The target is an F5/8 type C domain-containing protein from Actinomycetes.

Target sequence: MAGGTLPNQATLSNAQTGNGVSTNVADRGGVTERPALLKITTTVGATPTCTYAIEGSADGTSWFPVAYADSATPETVSVATFQLTTATTTYKILRPDQPWRFVRLAYSANTNVTNSADVTIF

Starting minibinder sequence: MSKKERKKFIKSSKELREIYEWGHKEEPDFVEKEAKNIMMTILEIAPDDKKEALKLLKLLVKLKVDARKRRKALENQ

In silico complex, binder last:
Amino acid sequence: MAGGTLPNQATLSNAQTGNGVSTNVADRGGVTERPALLKITTTVGATPTCTYAIEGSADGTSWFPVAYADSATPETVSVATFQLTTATTTYKILRPDQPWRFVRLAYSANTNVTNSADVTIF
Amino acid sequence: MSKKERKKFIKSSKELREIYEWGHKEEPDFVEKEAKNIMMTILEIAPDDKKEALKLLKLLVKLKVDARKRRKALENQ
């Protein structure tokens, strides 16, 4: 499968539209010392915007913010939501040593943004 | 980038060598193969911007080294 050629990669969304959580979750397993790379690829219609939360869970039921960094400011760790408004590919580094086995994206206030996303565990 | 092009870039990259040497100095269990595997993966999944790929490599190596140090410190308690 094209999206599954890497052994530690999980697809979150494949051209998903609208609000809600990603159709799949990534399972980081019981060992969380490995950082991960979240890749979000967007395509857009008119006046696009979408708000993203990176969420983690220990049990698949209760979800909490995941600590991440941008590659441009690697020392600045955030749990905040963020917005994307263009057709682009965005990378977020997911910090190691967090208690979350499962990771997903939550999309809200989505106007004309189509999301594809995956997580690669290093 | 093709797989062959990625391998050639990795063999010729002074910056990748410097990142590996830093990581190995900070954590002796960090091996050159790890840095190479991380860069191969980044070059497969990221755009063909080599500067961005090297930034991602540097950050990911730092995070792995720091996590190993923390793990070892906990094991010695």

All structures and binding outcomes here are computed predictions, not measurements.

The first design makes T41M and P47I in the starting binder, which serves as the template until a variant outranks it. Binder Thr41, in helix 3, rests against target Leu6 and Phe122, and Pro47, in the following loop, lies on target Tyr91. With T41M and P47I, predicted binding comes out far weaker than for the template. The complex has no reliable pose, so new contacts cannot be read. Methionine may crowd the space threonine occupies, but either substitution could be responsible.

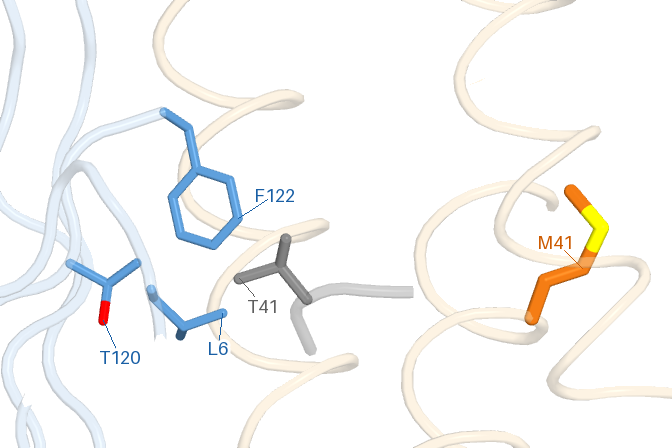
T41M is overlaid on the template's pose, with the old side chain in gray, the new one in orange and target Leu6, Thr120 and Phe122 in blue. Throughout, dashed lines are the polar contacts of just the one model drawn; a bond that most other predictions lack is treated as absent in the text.

E44Y replaces a helix 3 glutamate that hydrogen-bonds to target Thr5 and touches Leu6. Carrying E44Y, the binder is predicted to bind much worse than the template, and its placement on the target is uncertain. A rigid aromatic ring probably fits beside this target loop less easily than a flexible, polar side chain.

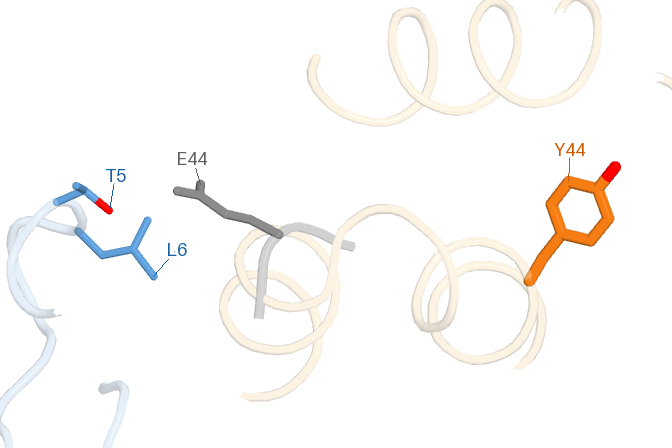
E44Y is overlaid on the template's pose beside target Thr5 and Leu6.

The next design pairs T41Y with P47I, changing the threonine that meets target Leu6 and Phe122 and the proline that meets Tyr91. Set against the template, this variant is far inferior in computed binding. No dependable binding geometry emerges. Tyrosine may be too bulky for position 41, although P47I, shared with the first design, could account for both results.

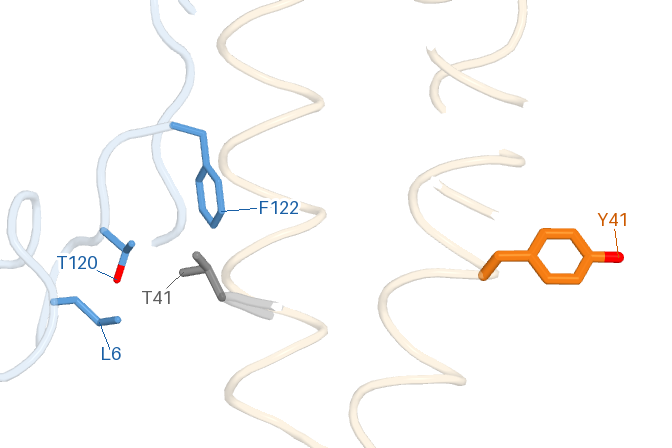
T41Y is laid onto the template's pose near target Leu6, Thr120 and Phe122.

L60K and R71L both fall in helix 4. Binder Leu60 sits among target Pro35, Ile93 and Phe122, while binder Arg71 forms a salt bridge with target Glu33. With these substitutions, modelled binding comes out much weaker than for the template, and the binder cannot be placed with confidence. Each is a plausible cause: lysine brings a charge to a hydrophobic patch, and leucine cannot keep the salt bridge.

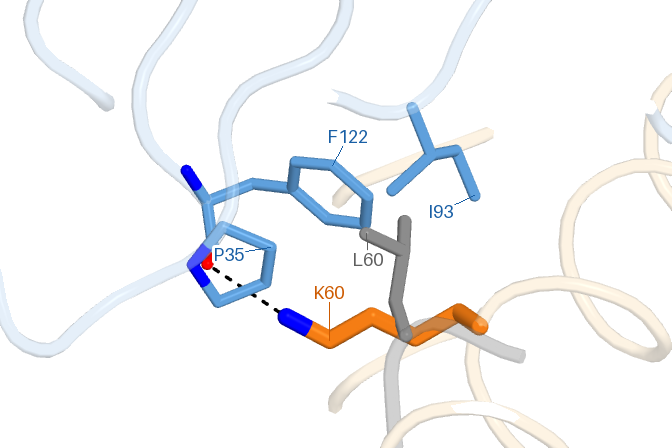
L60K is shown with target Pro35, Ile93 and Phe122.

P47F changes only the loop proline that lies on target Tyr91. Carrying P47F, the binder is expected to bind far worse than the template. There is no trustworthy pose in which to look for stacking between the rings. The loop may lose proline's conformational restraint while gaining nothing from a large hydrophobic group, which would also fit the P47I designs.

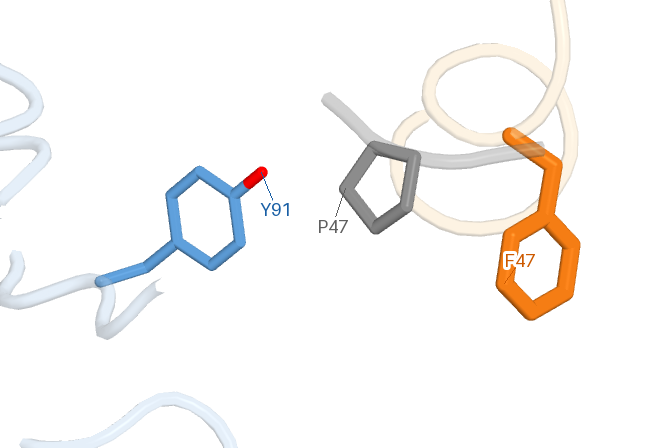
P47F is overlaid on the template's pose next to target Tyr91.

K64V and A67F alter neighboring turns of helix 4. Binder Lys64 touches target Pro35 and Phe122 and hydrogen-bonds to the Phe122 backbone, though it lies near the like charge of Arg34. Binder Ala67 touches target Glu33. When this variant is compared with the template, its predicted binding is greatly inferior. Val64 retains only Pro35, while Phe67 reaches target Glu33, Pro96 and Asp97. Among other shifts, binder Leu63 leaves target Pro35 and Pro96 for Ile93. Losing the lysine's hold on Phe122 may outweigh any relief of repulsion, or the new ring may displace the helix.

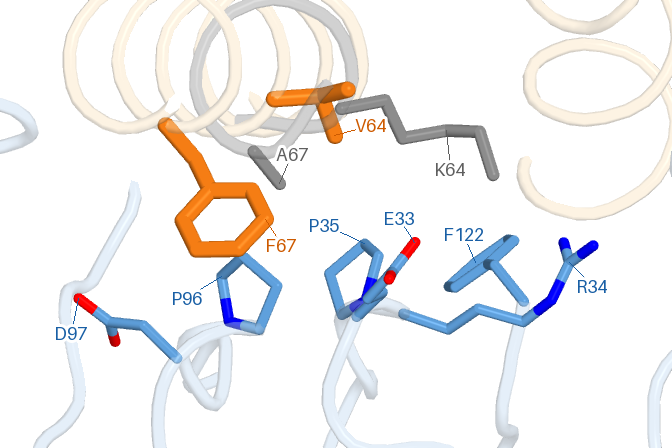
A67F and K64V are shown with target Glu33, Arg34, Pro35, Pro96, Asp97 and Phe122.

I42W enlarges a helix 3 residue that leans on target Phe122. With I42W, computed binding comes out weaker than for the template. Trp42 still meets Phe122, and binder Ile45 now does too, but Ile45 loses its backbone hydrogen bond to target Lys39, and binder Ala46 leaves target Tyr91. The indole seems to fit at the cost of unseating the end of helix 3.

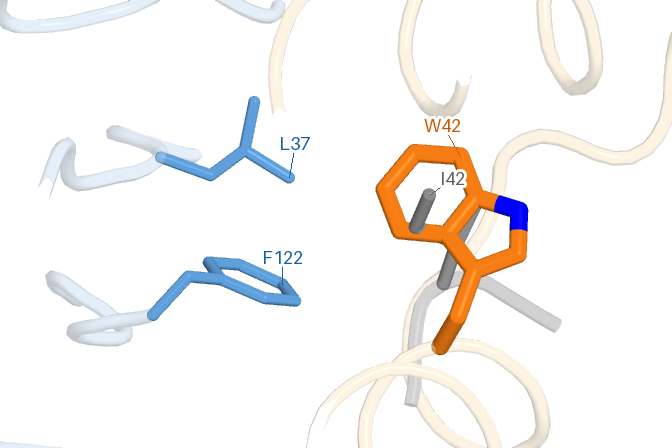
I42W is shown with target Leu37 and Phe122.

P47D and K62H replace the loop proline on target Tyr91 and a helix 4 lysine that only grazes target Glu75. Carrying both, the binder is predicted to bind far better than the template, and it becomes the new template. Asp47 forms a salt bridge with target Lys39, while His62 makes no lasting contact. Target Ser71 now meets binder Leu59 instead of Glu52 and Leu56, and binder Ala46 leaves Tyr91. The new charge pair is the likeliest source of the gain, although neither substitution is tested alone.

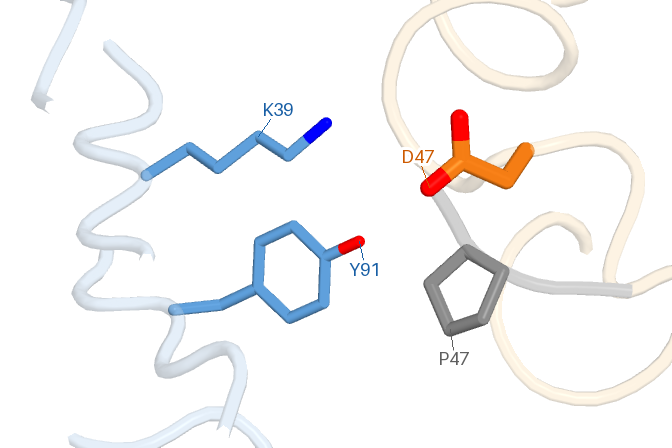
P47D is shown with target Lys39 and Tyr91.

E34L and I42K lie in helix 3, where Glu34 just brushes target Gly3 and Ile42 rests on target Phe122. Against the template, the variant's modelled binding is found to be far inferior, with no well-defined pose. Given how little Glu34 touches, the likelier cause is a charge placed against the Phe122 ring, but an effect of Leu34 cannot be excluded.

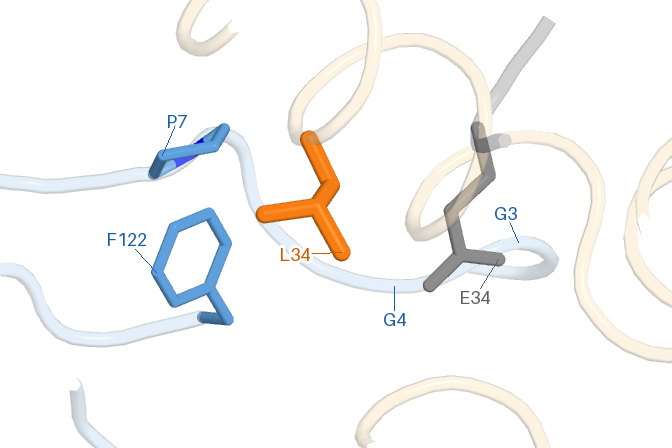
E34L is laid onto the template's pose near target Gly3, Gly4, Pro7 and Phe122.

I38M exchanges another helix 3 isoleucine that touches target Phe122. With I38M, predicted binding comes out stronger than for the template, and the substitution is carried forward with P47D and K62H. Met38 touches the same residue and nothing else shifts, so the contacts alone do not explain the gain. A longer, unbranched side chain may settle more closely against the ring.

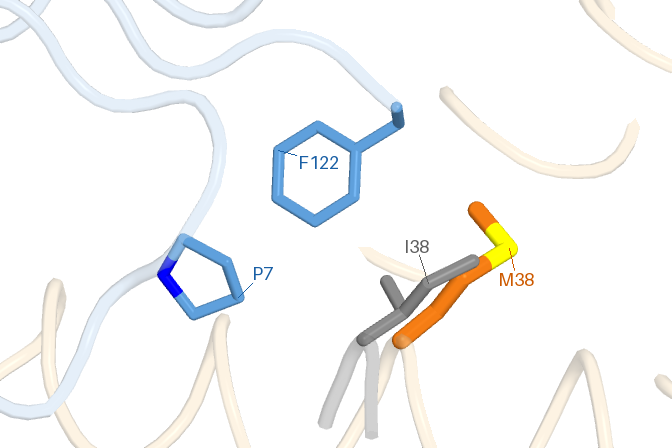
I38M is shown with target Pro7 and Phe122.

M39F changes a helix 3 residue with no stable target contact, and L59I changes a helix 4 residue lying on target Ser71 and Pro74. Carrying the pair, the binder is expected to bind much like the template, which is kept. Phe39 stays clear of the target. Ile59 keeps its partners and adds target Ile93, and binder Leu60 adds target Leu37. Exchanging leucine for its isomer probably preserves the fit, and the extra contacts bring no evident benefit.

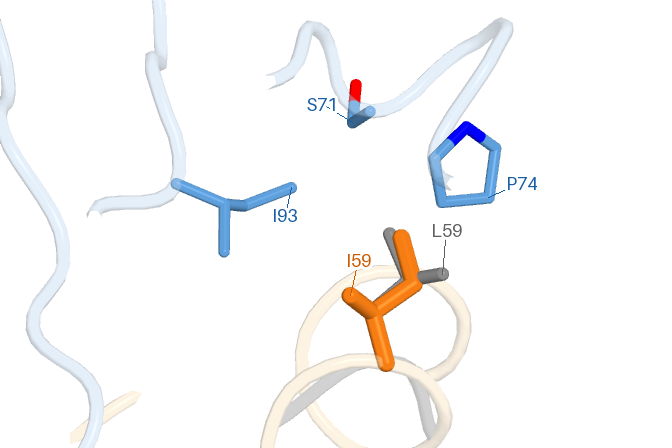
L59I is shown with target Ser71, Pro74 and Ile93.

L60Y and K64F put aromatic rings on helix 4. Both old residues touch target Pro35 and Phe122, with Leu60 also reaching Ile93 and Lys64 bonding to the Phe122 backbone. Set against the template, the variant is far inferior in predicted binding. The binder adopts a different pose in which neither ring keeps contact with the target. The original site probably cannot hold so much bulk, and phenylalanine cannot supply the lysine's hydrogen bond.

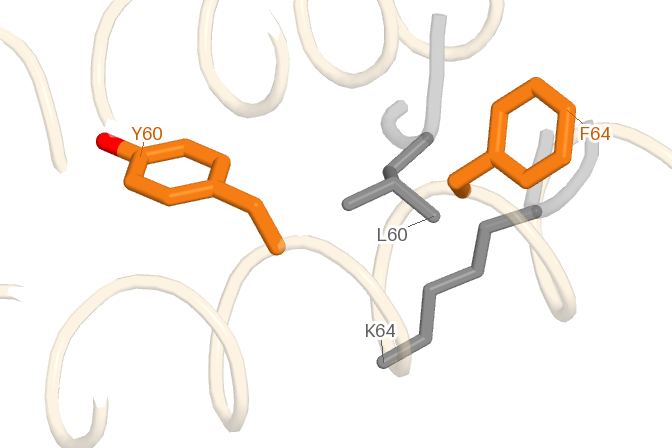
L60Y and K64F are shown with the template laid onto the variant's pose, and no target residue is near enough to draw.

E44K reverses the charge of a residue that, in this template, touches only target Leu6. It comes with L60I, at the leucine among target Pro35, Ile93 and Phe122. With both, computed binding comes out about equal to the template's, and neither is adopted. Lys44 still touches Leu6, and Ile60 keeps Ile93 and Phe122 but loses Pro35. This suggests that flexibility matters more than charge at 44, and that a hydrophobic residue of leucine's size suffices at 60.

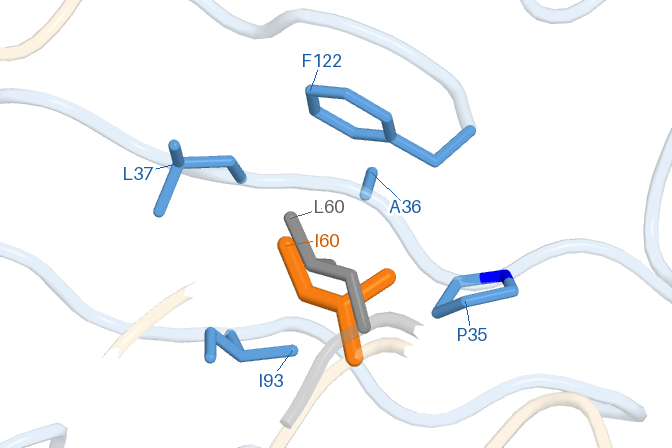
L60I is shown with target Pro35, Ala36, Leu37, Ile93 and Phe122.

T41F and K64H change residues that approach target Phe122 from different helices. Thr41 rests against it, and Lys64 bonds to its backbone while also touching target Pro35. Carrying these substitutions, the binder is predicted to bind much worse than the template, and no reliable complex results. Histidine may be too short to keep the bond, and phenylalanine may crowd position 41, but the effects cannot be separated.

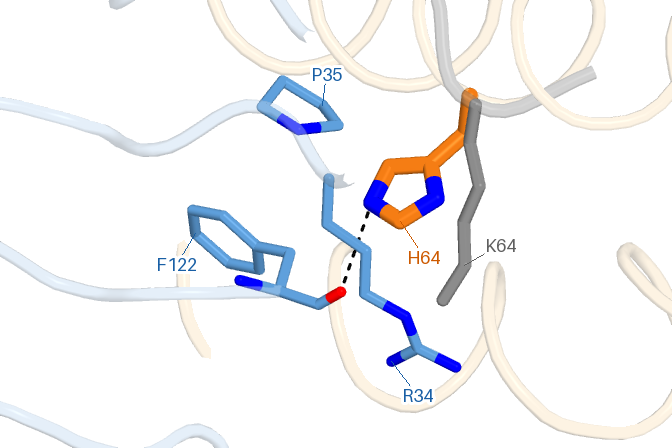
K64H is shown with target Arg34, Pro35 and Phe122.

M38V shortens the helix 3 methionine that lies on target Phe122. Compared with the template, this variant's modelled binding is greatly inferior, and its position on the target is unresolved. Methionine, isoleucine and valine thus rank in descending order of reach. Valine probably falls short of the ring, and it also favors a helix less than methionine does.

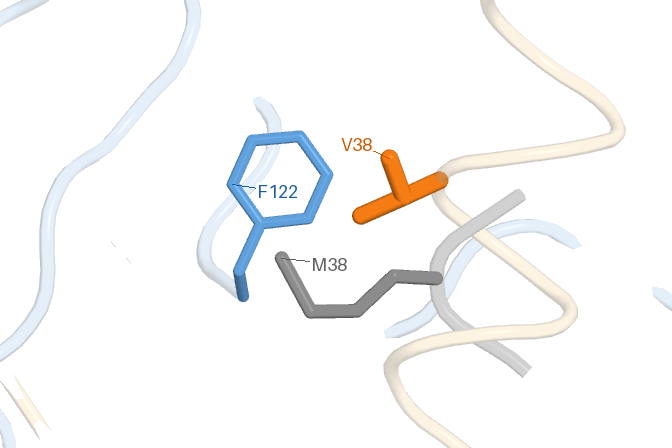
M38V is shown with target Phe122.

D66E lengthens an acidic helix 4 residue that has no persistent target contact. With D66E, predicted binding comes out about the same as for the template, which stays in place. Glu66 does not engage the target either. Binder Ile45 gains contact with target Leu6, and binder Arg71 loses its salt bridge to target Glu33. These shifts may offset each other or simply matter little.

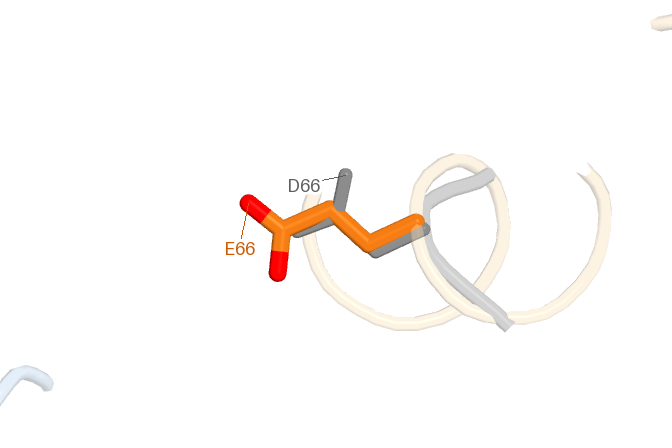
D66E is shown with no target residue close enough to draw.

E52M and A67M lie toward opposite ends of helix 4, where Glu52 touches target Tyr91 and Ala67 touches target Glu33 and Pro96. Carrying both, the binder is expected to bind like the template, so neither is retained. Met52 stays on Tyr91, and Met67 adds target Asp97. Binder Ile45 gains target Leu6, while binder Arg71 no longer rests against Glu33. Extra hydrophobic surface probably earns little among the acidic residues around position 67.

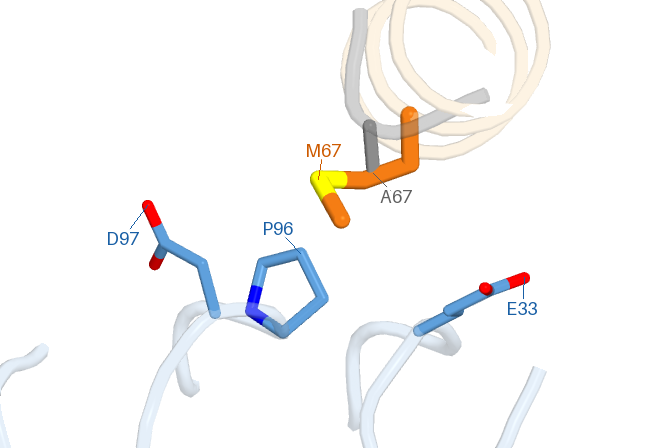
A67M is shown with target Glu33, Pro96 and Asp97.

E44K and D47G replace the glutamate on target Leu6 and the aspartate paired with target Lys39. Set against the template, the variant is found to be inferior in computed binding. Neither new residue holds a target contact. Among other shifts, binder Ala46 returns to target Tyr91 and binder Glu52 to target Ser71, while binder Ile45 leaves target Phe122. Since E44K is tolerated alongside L60I, the lost salt bridge is the more likely cause.

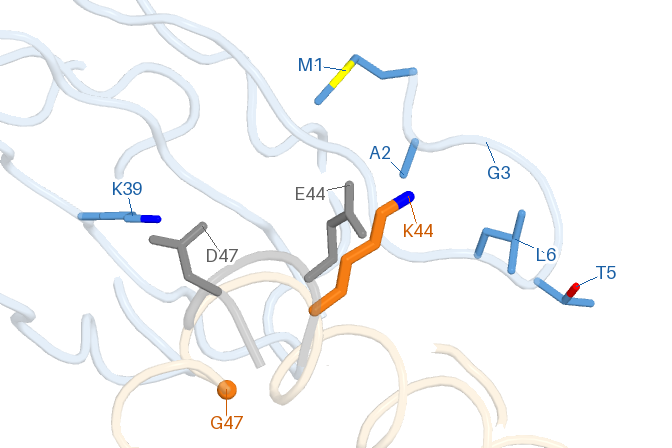
E44K and D47G are shown with target Met1, Ala2, Gly3, Thr5, Leu6 and Lys39.

L60V trims the leucine seated among target Pro35, Ile93 and Phe122. With L60V, predicted binding comes out far weaker than for the template. Val60 reaches only Phe122, and binder Arg70 is no longer close to the like charge of target Arg95. Isoleucine also gives up Pro35 yet is tolerated, so valine's smaller volume and loss of Ile93 probably make the difference.

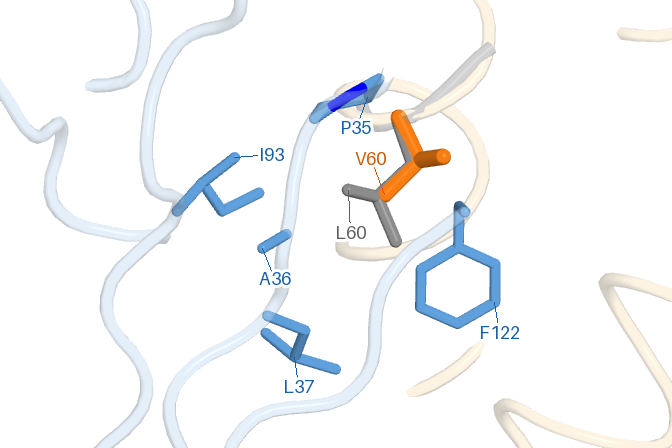
L60V is shown with target Pro35, Ala36, Leu37, Ile93 and Phe122.

The best design overall carries I38M, P47D and K62H. Its interface is modelled with confidence, and it is predicted to bind far better than the starting binder.

Final sequence: MSKKERKKFIKSSKELREIYEWGHKEEPDFVEKEAKNMMMTILEIADDDKKEALKLLKLLVHLKVDARKRRKALENQ

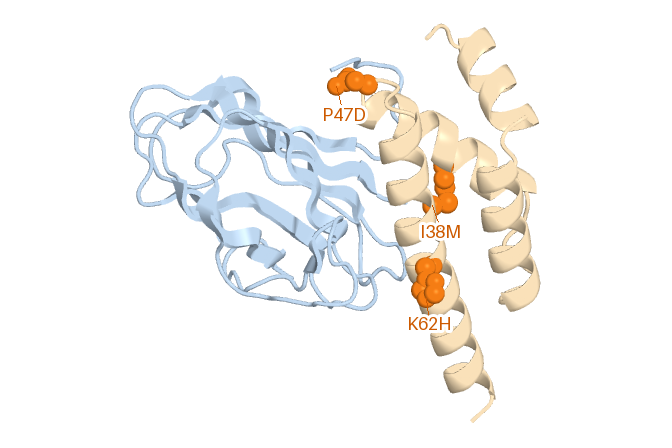
The final complex is shown with the target in pale blue, the binder in pale orange and the side chains that differ from the start as orange spheres.

The predictions favor a binder that surrounds target Phe122 with closely fitted, mostly aliphatic side chains from helices 3 and 4. Binder position 38 does best with methionine, 42 with isoleucine, and 60 with leucine or isoleucine, which also reach target Ile93. Binder Ile45 and Leu56 extend this surface over target Leu37, though neither is varied. Threonine at 41 and lysine at 64, with its hydrogen bond to the Phe122 backbone, look worth keeping, although their replacements are only tested alongside other substitutions.

Around this core, the predictions favor aspartate at binder position 47, facing target Lys39, and a flexible, polar residue at 44. Binder Arg70 and Arg71 pair with target Asp97 and Glu33, though the latter bridge can lapse with little predicted cost. Binder positions 39, 52, 59, 66 and 67 accept some change without gain. The clearest things to avoid are valine at 38 or 60 and large aromatic residues at 42, 44 or 47. The paired substitutions also argue, less directly, against charge at 42 or 60 and added bulk at 41, 60 or 64.